Scientist: A phenylalanine near the N-terminus stands out in this site on our target, an HTH cro/C1-type domain-containing protein. The binder is a nanobody, numbered sequentially rather than by an antibody scheme.

The target is: MNNFTEVLDTITRLIDSKKVSNYRIQKDTGVSYGAISELRNGKRKIKNLTLDTAEKLYNYQKQIDKENE

The starting binder is: EVQLLESGGGEVQPGGSLRLSCAASGFTFSDYIMSWYRQAPGKQREWVSTISPTGFAIYAESVKGRFTISRDNAKNTLYLQMSSLRAEDTAVYYCAKTDPGFTFSRLSDPDYWGQGTLVTVKP

Modelled complex:
């Protein structure tokens, strides 16, 4: 279900979105503002995230997806 | 002492199914990321699947839709349900206690792994 590509693509949607601020993501997921900023400016690659951080961002985007259904 | 004991391997026809188990001891199983790797004869060990302590799972593209990783934290046991097996799935399968630094770009450095269990998919 959660294959490698689907996880990375889902996180990419969150990172590329203009609808959710770095601050809101930090507040809602606990992932640091700095980490989110580095992902958004390309300084950090999504595939270099730890599994824990990737899970938090993935679940957050999936929750947003579910709310927009 | 960390011990990981794989079982459930055997011979199977193409399209068949097997369920692998890995009994873990010597560490707090419920705290750790766990993985399956495999090594075919004459090839390098390759990552198959990884599961977080809470059940978040990811899979190699080569096994997508055919394999399911799971864990029972109460029994300290990791599982791999394999279906739609193909000849290229023939390998020794290893349970691994995964490096906390596991990332999608670094799939290959577990802290510990077991002795392995052989899966043979007949031609």
């Amino acid at each position: 279900m959660n294959n490698f590509t689907e996880v990375l693509d889902t996180i990419t949607r969150l990172i590329d979105s203009k609808k959710v601020s770095n601050y809101r993501i930090q507040k809602d997921t606990g992932v640091s503002y700095g980490a989110i900023s580095e992902l958004r400016n390309g300084k950090r690659k999504i595939k270099n995230l730890t599994l824990d951080t990737a899970e938090k961002l993935y679940n957050y985007q999936k929750q947003i997806d579910k709310e927009n259904e | 002492e960390v011990q990981l004991l794989e079982s459930g391997g055997g011979e199977v026809q193409p399209g068949g199914s097997l369920r692998l188990s890995c009994a873990a001891s010597g560490f707090t199983f419920s705290d750790y990321i766990m993985s399956w790797y495999r090594q075919a004869p004459g090839k390098q060990r390759e990552w198959v699947s990884t599961i977080s302590p809470t059940g978040f799972a990811i899979y190699a593209e080569s096994v997508k839709g055919r394999f399911t990783i799971s864990r029972d934290n109460a029994k300290n046991t990791l599982y791999l349900q394999m279906s739609s097996l193909r000849a290229e799935d023939t390998a020794v399968y290893y349970c691994a206690k995964t490096d906390p630094g596991f990332t999608f770009s670094r799939l290959s450095d577990p802290d510990y792994w077991g002795q392995g269990t052989l899966v043979t998919v007949k031609p």

How do they meet?

Colleague: Binder F104 in CDR3 rests against that residue, target F4, and neighbors including L51. In CDR2, F56 lies against target V7, L51, E55 and Y58. All structures and binding outcomes here are computed predictions, not measurements.

Scientist: Should the F102L, F104L variant be considered a downgrade from the start?

Colleague: No, a predicted upgrade, and it becomes the running best. Binder L102 gains a backbone hydrogen bond with target L51, which F102 only grazes. L104 gives up packing on target V7, L8 and L51 but adds a backbone bond with L49, while binder W47 reaches target F4. Smaller side chains may let the backbones pair more closely, though neither mutation is isolated.

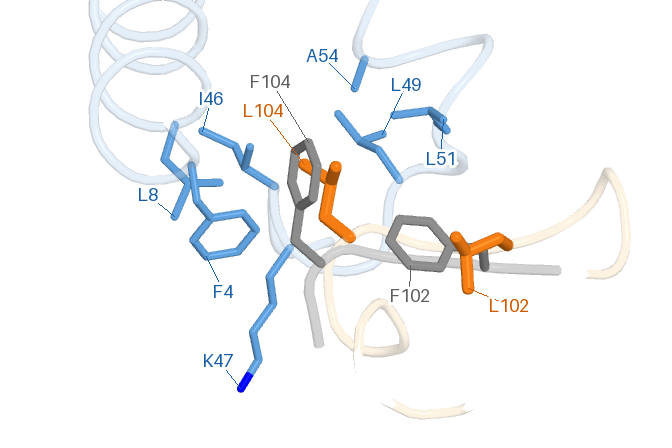
F104L and F102L, old side chains gray and new ones orange, with target residues including F4, L49 and L51 in blue. Each close-up shows one of several predicted models, with close polar atoms joined by dashes; only those that persist from model to model count as bonds in the text.

Scientist: Do S52R, I58N and Y59S together give better affinity than the running best?

Colleague: No, far poorer predicted affinity. No reliable binding arrangement emerges. In the running best, binder S52 touches target L51, I58 covers target F4, V7 and L51, and Y59 touches target M1. A polar asparagine plausibly suits this greasy patch badly, and arginine may crowd position 52.

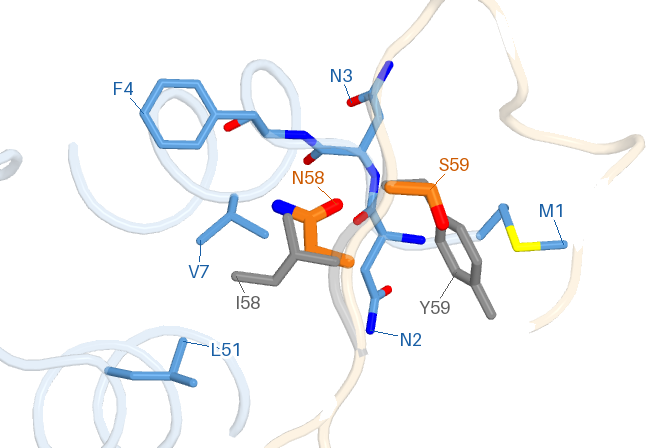
I58N and Y59S laid onto the earlier pose, near target M1, F4, V7 and L51.

Scientist: Is Y59W with L104K likely to harm binding?

Colleague: Yes, it is predicted to be very harmful, leaving the binder's placement uncertain. Lysine would put a charge where binder L104 meets target F4 and A54, and burying charge is costly. The bulkier tryptophan could also disturb backbone pairing with target N2 and F4.

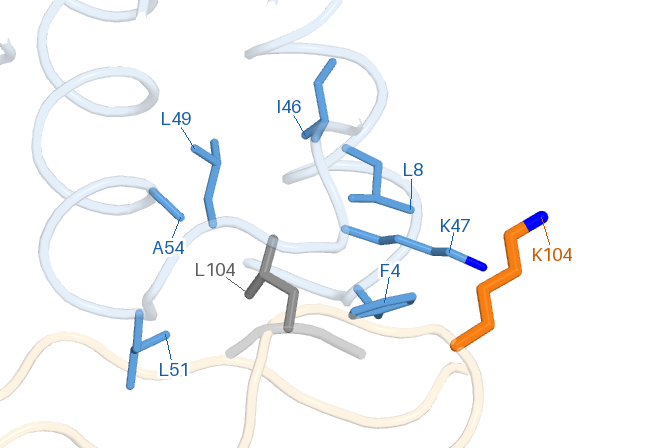
L104K laid onto the earlier pose, near target F4, K47 and A54.

Scientist: How would you classify A57S with T103Y: enhancing, reducing or neutral?

Colleague: Neutral in the prediction, so neither is kept. Binder position 57 retains its backbone bond to target N2, and Y103 lies against target N48, L49 and T50 just as threonine does. Binder L104 picks up target L51 without evident benefit.

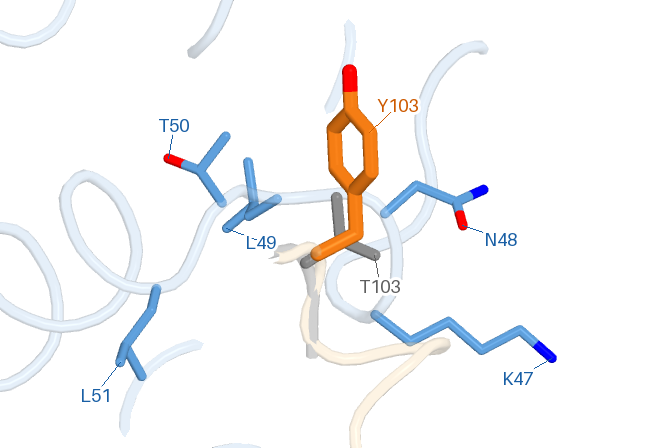
T103Y beside target N48, L49 and T50.

Scientist: Were the binder to carry S105A, how would it fare?

Colleague: It is predicted on par with the running best, and serine stays. Alanine loses the hydrogen bond to target N48 but keeps the backbone bond and packing with K47, while binder E61 gains contact with target N3. The hydroxyl seems dispensable.

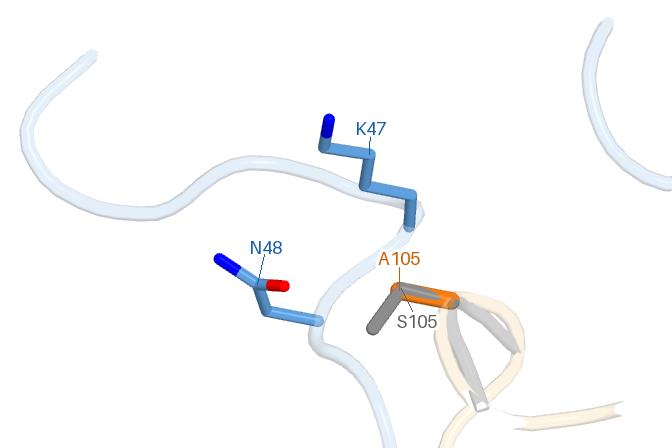
S105A beside target K47 and N48.

Scientist: Would a variant with A57I, T103K and L107I outcompete the running best?

Colleague: Yes, it is predicted to, and all three carry forward. Binder I57 keeps the backbone bond to target N2, I107 still touches target F4, and K103 holds target N48 and L49 while releasing T50. Binder L104 gains target L51, but that also happens with A57S and T103Y, so the contacts leave the gain unexplained.

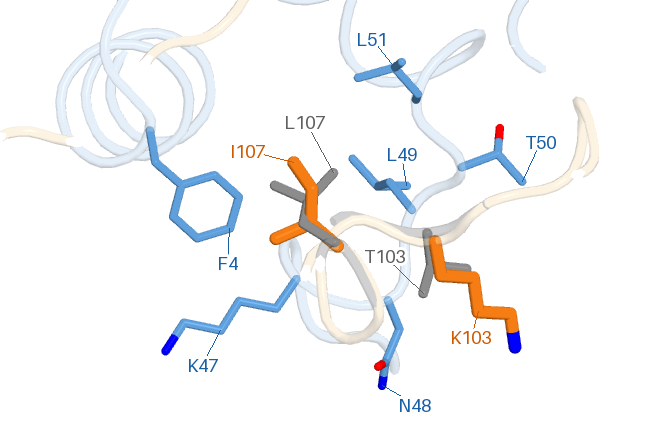
T103K and L107I with target F4, N48, L49 and T50.

Scientist: Is S52K with I58L a downgrade?

Colleague: Yes, a predicted downgrade. Binder K52 forms salt bridges with target D52 and E55, where serine hardly makes contact. However, binder L58 trades target N3 for V7, and binder I33 loses target L51. The charge pairs may not repay the disturbed packing.

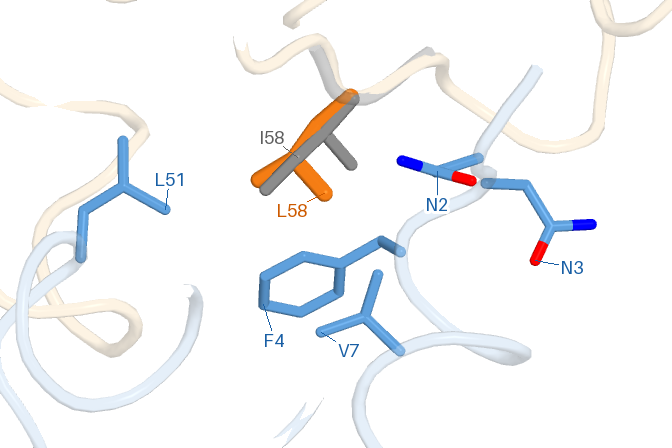
I58L near target N3, F4, V7 and L51.

Scientist: Do I57A, L102F and L104F improve affinity?

Colleague: No, computed affinity is far poorer. Binder A57 keeps its bond, but F102 loses the backbone bond with target L51. F104 reaches target V7 and L8 while losing its backbone bond with K47, and binder I58 comes away from target N3, F4 and L51. The rings may prop the interface apart.

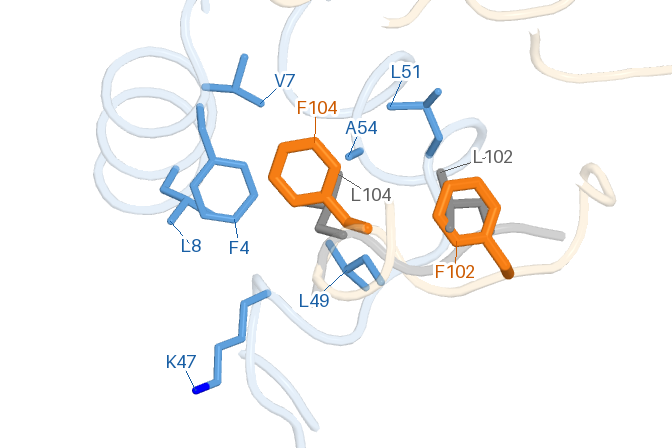
L104F and L102F with target F4, V7, L8, K47 and L51.

Scientist: Is I57V with L102F likely to be harmful?

Colleague: Yes, harm is predicted. Both positions keep their backbone bonds, to target N2 and L51 respectively, yet binder I58 again loses its packing. That suggests a cost away from the mutated residues, which either mutation could cause.

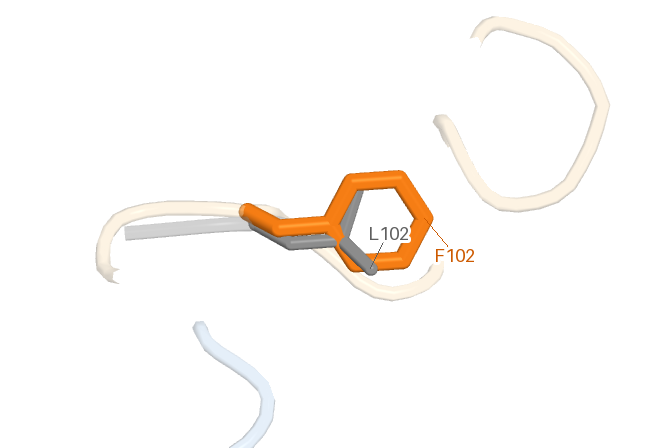
L102F, with no target residue close enough to be drawn.

Scientist: How do you classify F56Y with L102V?

Colleague: Strongly affinity-reducing, as modelled, with no dependable pose. In the running best, binder F56 lies against target L51, E55 and Y58, and binder L102 pairs its backbone with target L51. An added hydroxyl or a branch close to the backbone could upset either fit.

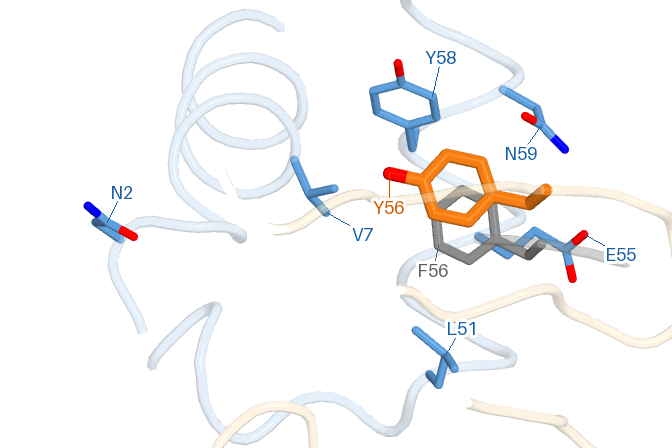
F56Y near target V7, L51, E55 and Y58.

Scientist: Were the binder to carry L102F, K103T and L104F, how would it fare?

Colleague: Far worse than the running best, in the prediction. Binder positions 102 and 103 keep their contacts, but F104 loses the backbone bond with target L49 as it reaches V7 and L8. Binder I57 lets go of target N2, and I58 of target N3 and F4. Wider packing in CDR3 seems to come at CDR2's expense, though none of the three mutations can be blamed alone.

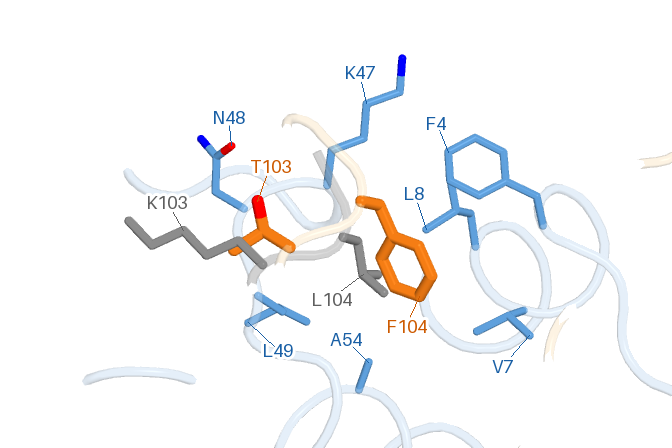
L104F and K103T with target F4, V7, L8, N48 and L49.

Scientist: Would L102F with K103L outcompete the running best?

Colleague: No, it is expected to lose heavily. Binder F102 keeps the backbone bond with target L51, but L103 touches target T50 instead of N48 and L49. That shift may loosen CDR3, although the two effects cannot be separated.

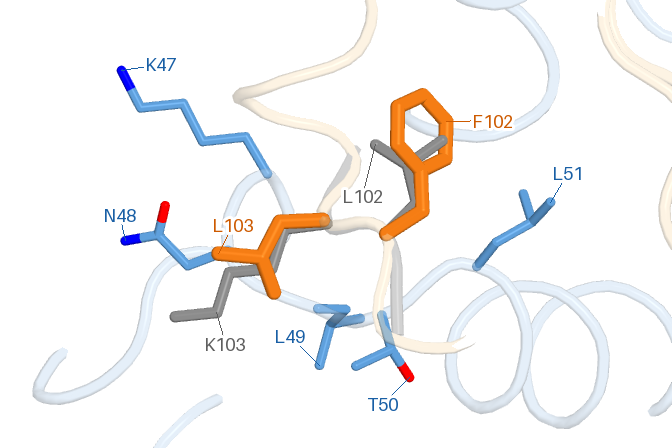
K103L and L102F beside target N48, L49, T50 and L51.

Scientist: Should L102N alone count as a downgrade?

Colleague: Yes, a large predicted one. Binder N102 only brushes target L49, T50 and L51, losing the backbone bond. Binder I57 and Y59 also lose their bonds to the target's N-terminal stretch. Leucine may hold CDR3 in a shape that seats the whole binder, even though its own contact runs through the backbone.

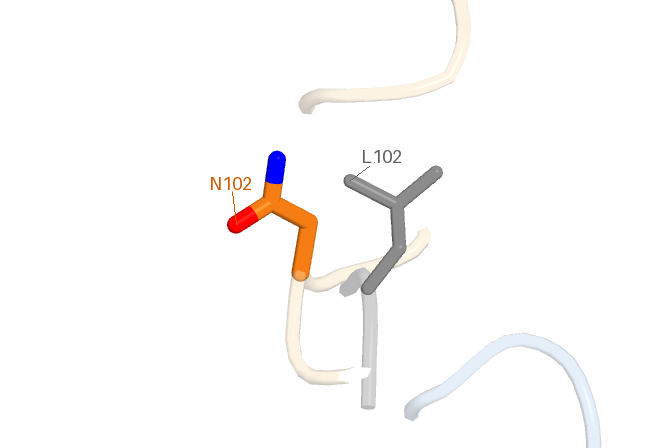
L102N, with no target residue near enough to show.

Scientist: Does F56Y by itself give better affinity?

Colleague: No, much poorer predicted affinity, and no trustworthy pose. The only addition is a hydroxyl, so I infer that the space among target L51, E55 and Y58 cannot accommodate a polar ring tip. This could account for the F56Y, L102V result too, leaving valine's effect unknown.

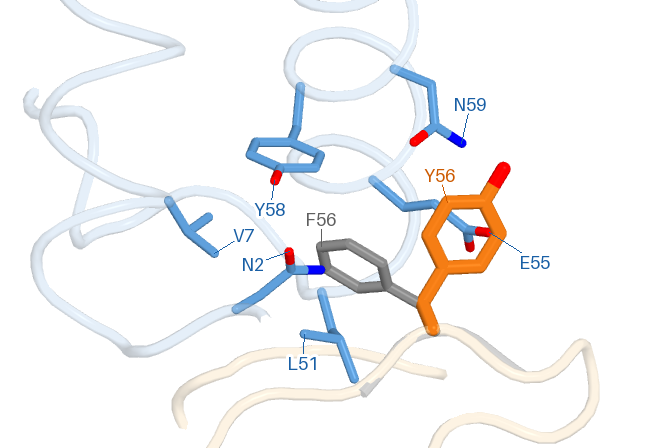
F56Y laid onto the earlier pose, near target L51, E55 and Y58.

Scientist: Are I57A, K103L and S105G likely to hurt?

Colleague: Yes, they are predicted to. Binder A57 keeps its bond, L103 swaps target L49 for T50, and G105 retains only its backbone bond with target K47. Binder T54 loses its hydrogen bond to target E55, and I58 its packing on target N3 and F4. The cost may be spread over both loops.

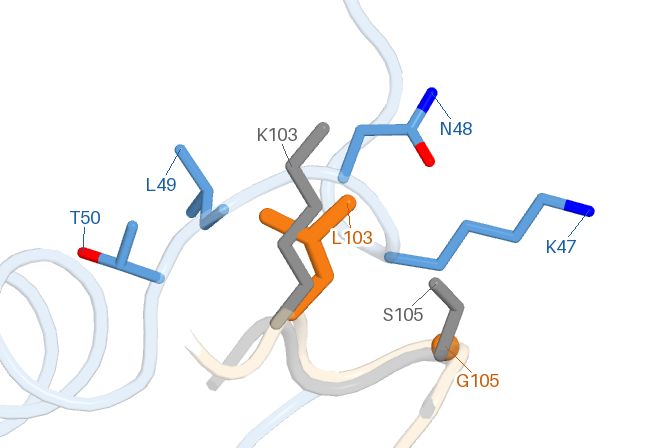
K103L and S105G beside target K47, N48, L49 and T50.

Scientist: Is Y59R enhancing, reducing or neutral?

Colleague: Computed as neutral, so tyrosine stays. Binder R59 preserves the backbone bonds with target N2 and F4, touches M1 and hydrogen-bonds to N3, while binder I58 loses target N3. Backbone pairing appears to matter more here than extra side-chain contacts.

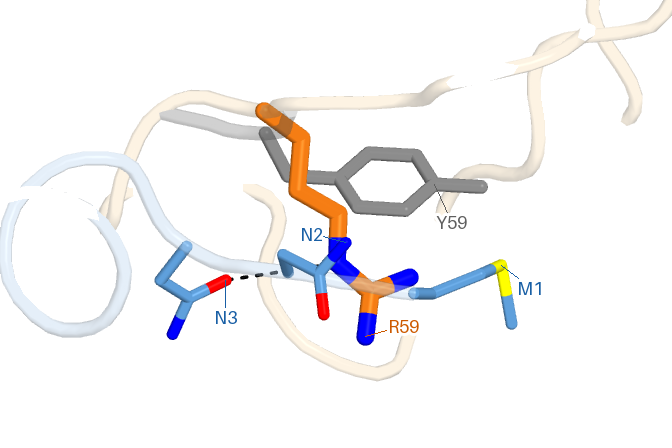
Y59R beside target M1, N2 and N3.

Scientist: How would the binder fare with S52T?

Colleague: Worse than the running best, by prediction. Binder S52 just skims target L51 and E55, whereas threonine presses on L51. Since the arginine and lysine variants also fall behind, albeit with other mutations, this position may have room only for something small.

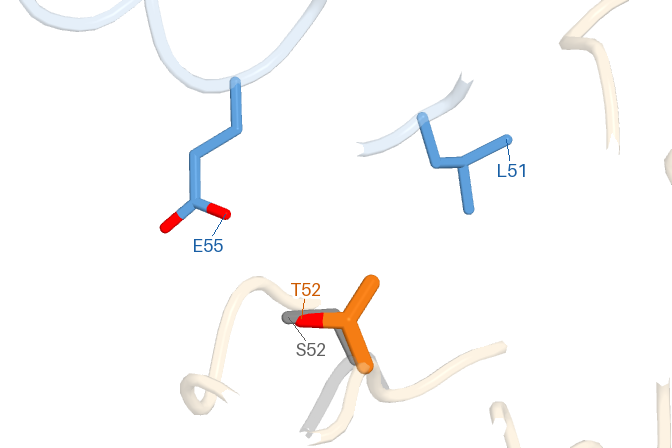
S52T beside target L51 and E55.

Scientist: Would I57H, I58M and I107L outcompete the running best?

Colleague: No, the variant is predicted to lose by a wide margin. Binder H57 still bonds to target N2, L107 still meets target F4, and M58 exchanges target N3 for V7. The I58L variant shows the same exchange, but so modest a change does not explain so large a loss.

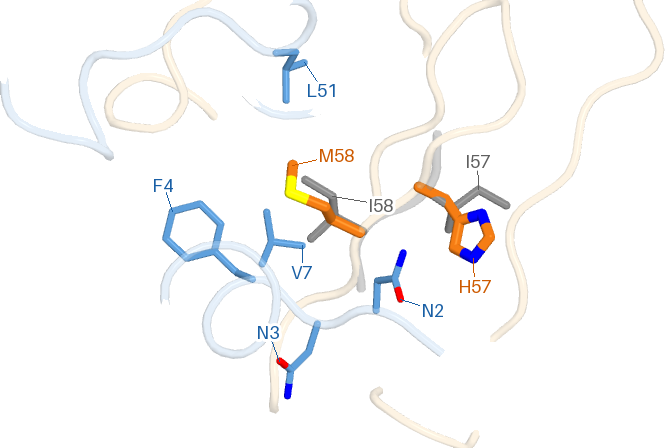
I58M and I57H near target N2, N3, F4, V7 and L51.

Scientist: Should T98S be considered a downgrade?

Colleague: No, a predicted upgrade, and it is kept. Neither threonine nor serine at this CDR3 position contacts the target consistently, so contacts offer no explanation. Removing a methyl group might help the loop settle.

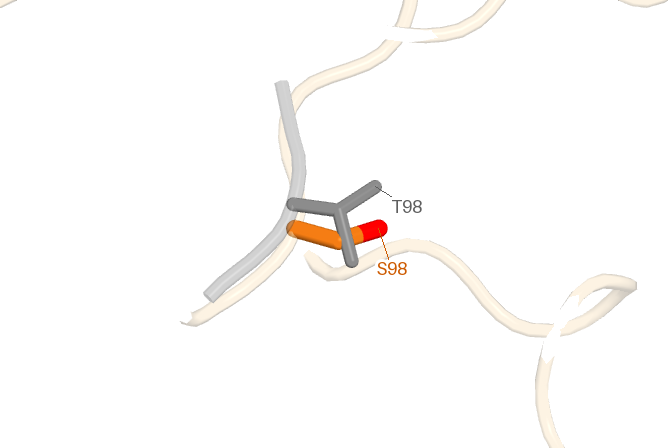
T98S, with no target residue close enough to appear.

Scientist: Which design is best overall?

Colleague: The one carrying A57I, T98S, F102L, T103K, F104L and L107I. It is predicted to bind far better than the start, with a confidently modelled interface.

Its sequence is: EVQLLESGGGEVQPGGSLRLSCAASGFTFSDYIMSWYRQAPGKQREWVSTISPTGFIIYAESVKGRFTISRDNAKNTLYLQMSSLRAEDTAVYYCAKSDPGLKLSRISDPDYWGQGTLVTVKP

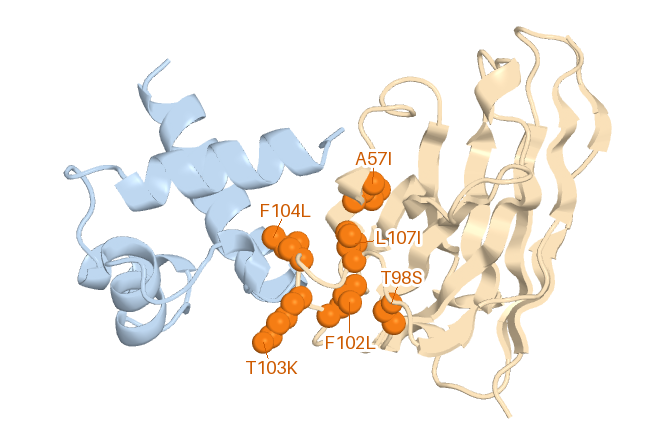
The whole final complex, target pale blue and binder pale orange, with side chains that differ from the start as orange spheres.

Scientist: What does this target want from a binder?

Colleague: The predictions favor backbone pairing on either side of a hydrophobic patch. Binder position 59 pairs with target N2 and F4, while binder positions 102, 104 and 105 pair with target L51, L49 and K47. Between them, binder I33, W47, F56, I58, L104 and I107 cover the patch around target F4 and L51.

On the binder, the predictions favor leucine at 102, phenylalanine at 56 and serine at 52 and 98. Leucine at 104, isoleucine at 57, 58 and 107 and lysine at 103 are supported only in combinations. Position 59 tolerates arginine, and 105 alanine. The predictions disfavor tyrosine at 56, asparagine at 102 and extra bulk at 52. Combined mutations also argue against phenylalanine at 102 or 104, leucine at 103, and polar side chains at 58 or 104.